Q: The target is a CBS domain-containing protein from Actinomycetes: MVADPKTLPSHASVTAARDAFADEHVHLLLLVEGRELVGTLTRDDLAGEHPPQMSALDLATLEGRVIAPDVPLDEAGARMRDTGRRRLAVVDGEGRLLGLLCLKRHGRGFCTAEDLASRRSSQA

The starting nanobody, numbered sequentially along its chain, is: EVQLQESGGGLVQAGGSLRLSCAASGRTSSILGMGWFRQAPGKEREFVAEIWNKSGNTYYADSVKGRFTISRDNAKNTVYLQMNSLKPEDTAVYYCAATVRGDTVTRYWGQGTQVTVSS

A: Every structure and every effect on binding described here comes from computation rather than measurement.

Q: What is the expected binding outcome of Y59H in the nanobody's CDR2?

A: Probably much weaker binding. In the starting design, which is the template, Y59 rests against the target's Q53 and M54 and hydrogen-bonds to its S55 backbone. The shorter histidine may not reach these partners, but the candidate has no reliable pose to confirm that.

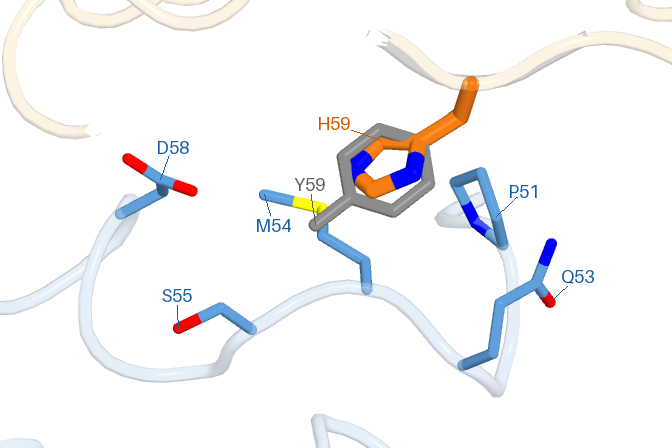
Y59H overlaid on the template's pose, with the old side chain gray, the new one orange and target residues, including Q53, M54 and S55, blue. In every panel, a dashed line is a polar contact in that particular model; the text goes by what most predictions agree on, which may be fewer bonds.

Q: Relative to the template, is the K54R candidate, also changed in CDR2, a tighter or a looser binder?

A: Tighter, by prediction, and it becomes the template. Lysine only grazes target V38, L57, D58 and A60, whereas arginine hydrogen-bonds to the V38 backbone and lies against L57. Its longer reach and flat guanidinium group, rich in hydrogen-bond donors, probably make both contacts possible.

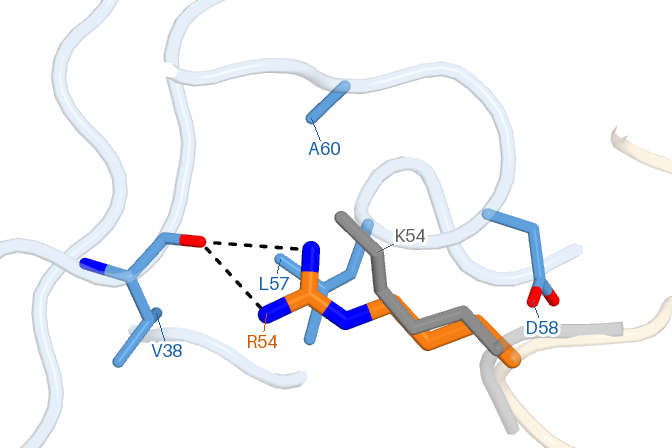
K54R beside target V38, L57, D58 and A60.

Q: Tell me whether R54M gains or loses affinity for the target.

A: It loses a great deal of predicted affinity, so arginine stays. No dependable pose emerges, but methionine cannot donate a hydrogen bond to the backbone of target V38. That suggests a long, flexible side chain is not enough here.

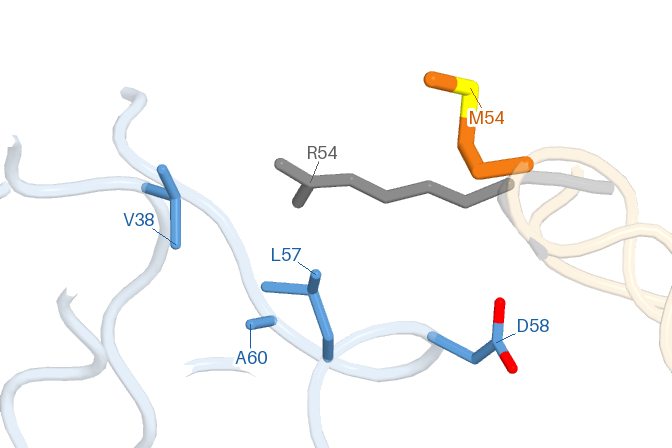
R54M overlaid on the template's pose, near target V38 and L57.

Q: Is it true that L32S, in CDR1, would leave binding unaffected?

A: No, predicted binding would drop, so leucine is retained. It sits against target L59, a hydrophobic pairing that the small, polar serine does not maintain. Elsewhere, new contacts form with target E49 and D58, while the binder's S55 loses its backbone bond to D58 and its Y59 leaves target Q53. The gains apparently do not compensate.

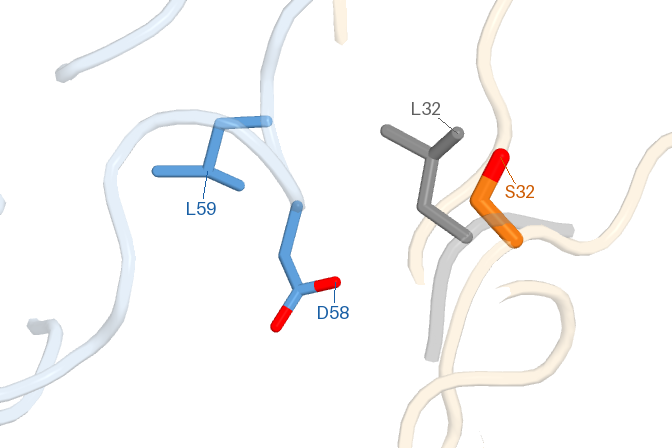
L32S beside target D58 and L59.

Q: If R107N were adopted in CDR3, would it be worth keeping?

A: No, modelled binding declines sharply. R107 hydrogen-bonds to the backbone of target E49, while asparagine finds no stable partner, probably because it is too short. The binder's Y59 also loses contact with target Q53.

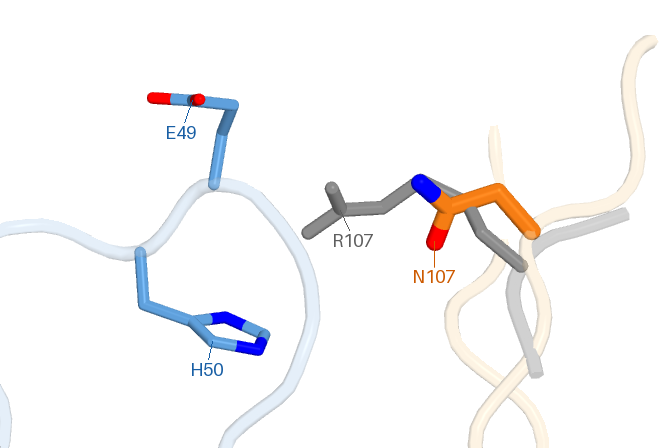
R107N beside target E49 and H50.

Q: What is the expected binding outcome of R54Y?

A: Probably greatly diminished binding. The candidate cannot be placed on the target with confidence, so its contacts offer no explanation. A rigid ring may be unable to follow arginine's path along target L57 to the V38 backbone, even with a hydroxyl at its tip.

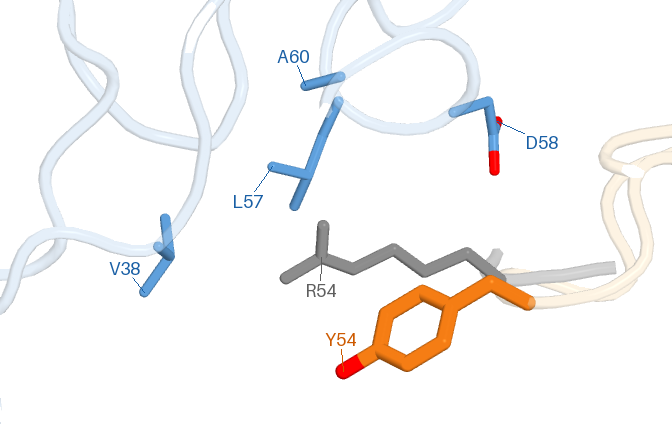
R54Y overlaid on the template's pose, near target V38 and L57.

Q: Does R101A, in CDR3, make a tighter or a looser binder than the template?

A: A far looser one, by prediction. R101 forms a salt bridge with target D45, hydrogen-bonds to the L59 backbone and leans on T61, although it lies near the target's positive R65. Alanine keeps only the T61 contact, and the binder's Y59 and R107 lose their bonds to the target backbone. New interactions appear elsewhere with target E63 and R65, but neither these nor the removal of a like charge seem to offset the losses.

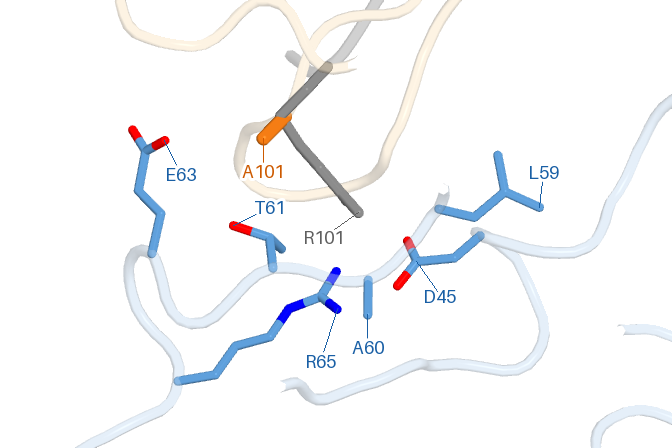
R101A among target D45, L59, T61 and R65.

Q: Does R107Q gain or lose affinity?

A: Neither; predicted affinity is about the same, and the template keeps arginine. Glutamine preserves the hydrogen bond to the backbone of target E49 and also touches G48. Added contacts elsewhere, including a salt bridge from framework R45 to target E49, bring no clear net gain. Since glutamine is one methylene longer than asparagine, reaching that backbone appears to matter more than carrying a charge.

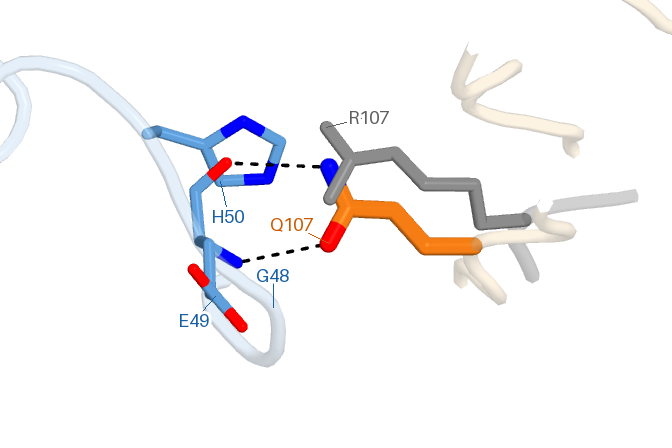
R107Q beside target G48, E49 and H50.

Q: Is it true that T104S, in CDR3, would leave binding unaffected?

A: No, binding is predicted to rise, and T104S joins K54R in the template. Threonine hardly meets target D44, while serine settles against it, and the binder's neighbouring D103 gains a backbone hydrogen bond with target R65. Removing threonine's methyl group may let the loop fit more closely.

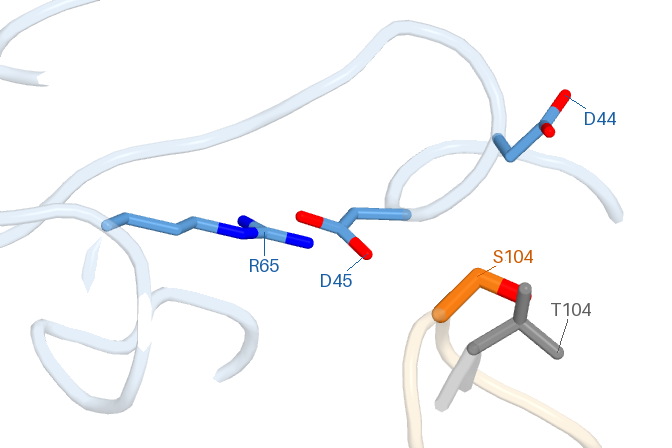
T104S beside target D44, D45 and R65.

Q: Would W52Y, in CDR2, be worth keeping for binding purposes?

A: Yes, computed binding improves, so it enters the template too. Tyrosine covers the same target residues as tryptophan, M54, D58 and L59, and the binder's V105 now reaches target L59 as well. The smaller ring may preserve the aromatic packing while letting CDR3 settle onto this partly hydrophobic patch.

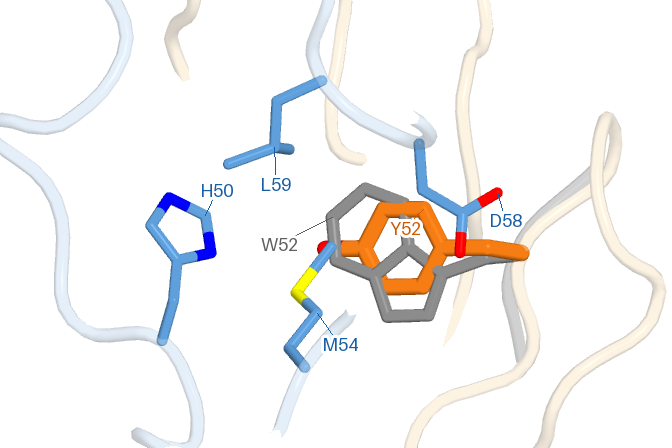
W52Y beside target H50, M54, D58 and L59.

Q: What binding outcome is expected from R101V?

A: Probably a severe loss of binding. There is no trustworthy pose to inspect, but valine's side chain can supply neither the salt bridge to target D45 nor the hydrogen bond to the target's L59 backbone. As with alanine, those missing polar interactions are a likely cause.

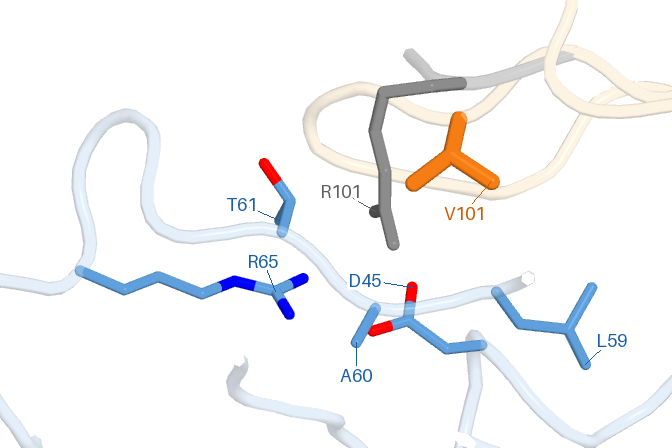
R101V overlaid on the template's pose, near target D45, L59, T61 and R65.

Q: Relative to the template, is S104K tighter or looser?

A: Much looser, according to the prediction. Lysine still touches target D44 but forms no salt bridge with it. Meanwhile, the binder's D103 loses its backbone bond with target R65 and its salt bridge with target R85, and the binder's V105 loses its backbone bond to target D45. A long side chain seems to unsettle its neighbours, however attractive the opposite charges look.

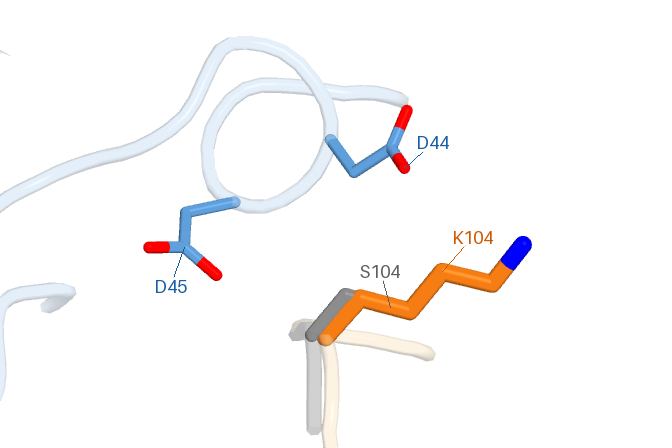
S104K beside target D44 and D45.

Q: Tell me whether R54F gains or loses affinity.

A: It is predicted to lose heavily. Phenylalanine still lies against target L57 but cannot hydrogen-bond to V38. The pose shifts, with the binder's S55 and V105 losing backbone bonds to target D58 and D45, respectively, and V105 leaving target L59. Together with methionine and tyrosine, this suggests that packing cannot replace arginine's well-placed hydrogen bond.

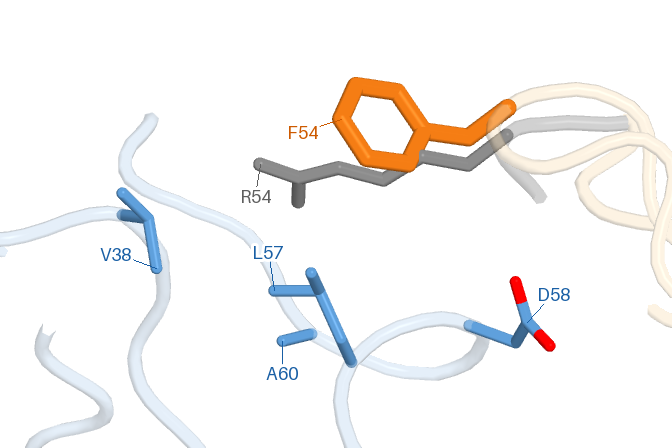
R54F beside target V38, L57, D58 and A60.

Q: Would Y52T leave binding unaffected?

A: No, modelled binding would drop steeply. Threonine still touches target M54 and D58 and even hydrogen-bonds to D58, while the binder's F37 and E50 gain contacts. However, it no longer reaches target L59, which both tryptophan and tyrosine cover. A broad aromatic surface appears to be worth more here than an extra polar bond.

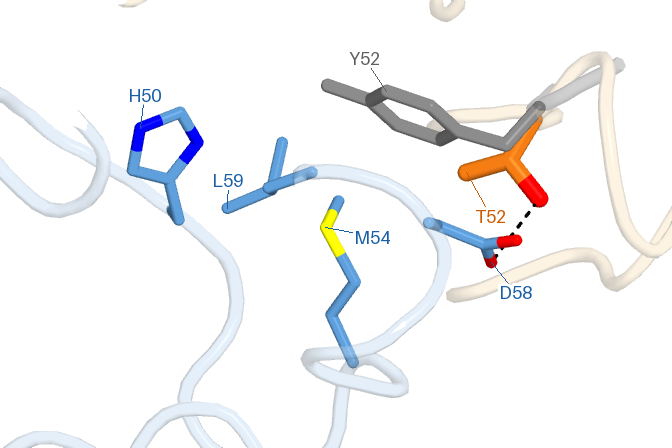
Y52T beside target H50, M54, D58 and L59.

Q: If N57D were adopted in CDR2, would it be worth keeping?

A: No, predicted binding falls a long way. N57 only brushes target S55 and D58; aspartate makes no lasting contact, and the nanobody takes a different pose. Losing such faint contacts does not explain so large an effect. One possibility is repulsion between the new negative charge and target D58.

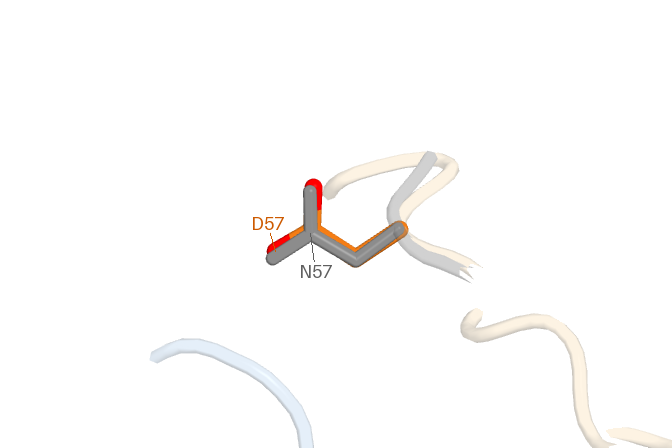
N57D with the template overlaid on the candidate's pose, and no target residue near enough to be drawn.

Q: What is the expected binding outcome of R101Y?

A: Probably far weaker binding, so the template stands. Tyrosine touches target T61 and R65 and hydrogen-bonds to R65, but gives up the D45 salt bridge and the L59 backbone bond. The pose moves, and the binder's S55, Y59 and D103 lose contacts as well. Alanine, valine and tyrosine all point to arginine's polar interactions as an anchor for CDR3.

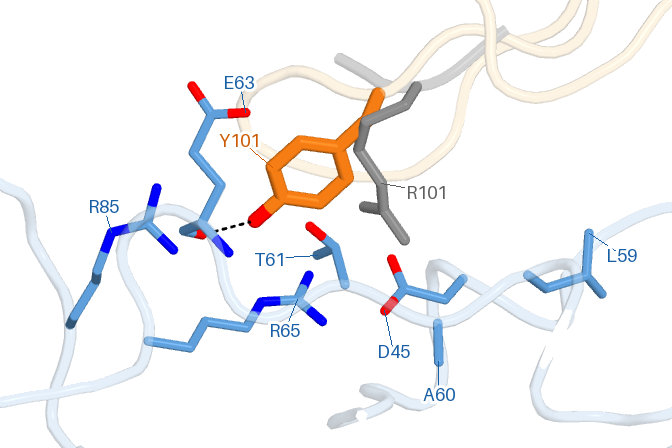
R101Y among target D45, L59, T61 and R65.

Q: Which design comes out best overall?

A: The one carrying W52Y/K54R/T104S. It is predicted to bind far better than the starting nanobody, and its interface is modelled with confidence.

Its sequence is: EVQLQESGGGLVQAGGSLRLSCAASGRTSSILGMGWFRQAPGKEREFVAEIYNRSGNTYYADSVKGRFTISRDNAKNTVYLQMNSLKPEDTAVYYCAATVRGDSVTRYWGQGTQVTVSS

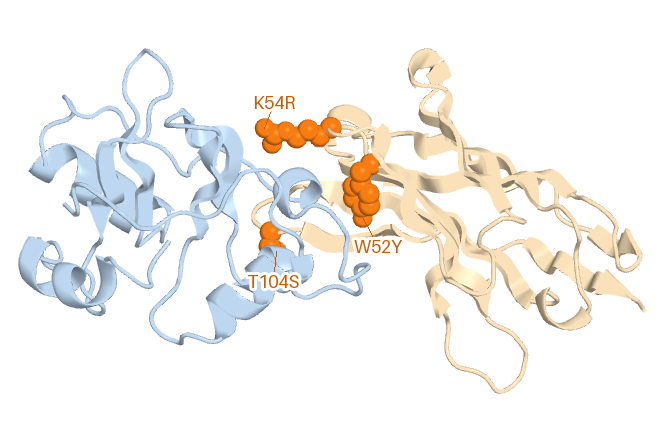
The whole final complex, with the target pale blue, the binder pale orange and the side chains of W52Y/K54R/T104S as orange spheres.

Q: What does this target want from a binder?

A: The predictions favor packing over the target's M54, D58 and L59, surrounded by hydrogen bonds to its exposed backbone. On the binder, that packing calls for an aromatic ring at 52, preferably tyrosine, supported by L32, Y59 and V105, with framework F47 resting on target P51.

For polar contacts, they favor arginine at 54 to reach the backbone of target V38, and arginine at 101 to pair with target D45. Position 107 suits a long hydrogen-bond donor, either arginine or glutamine. The binder's S55 bonds to target D58, and a small serine at 104 seems to help its D103 engage target R65 and R85.

They disfavor replacing arginine at 54 or 101 with a nonpolar or aromatic residue, shrinking 32, 52, 59 or 107 until the partners are out of reach, putting lysine at 104, and adding a negative charge at 57.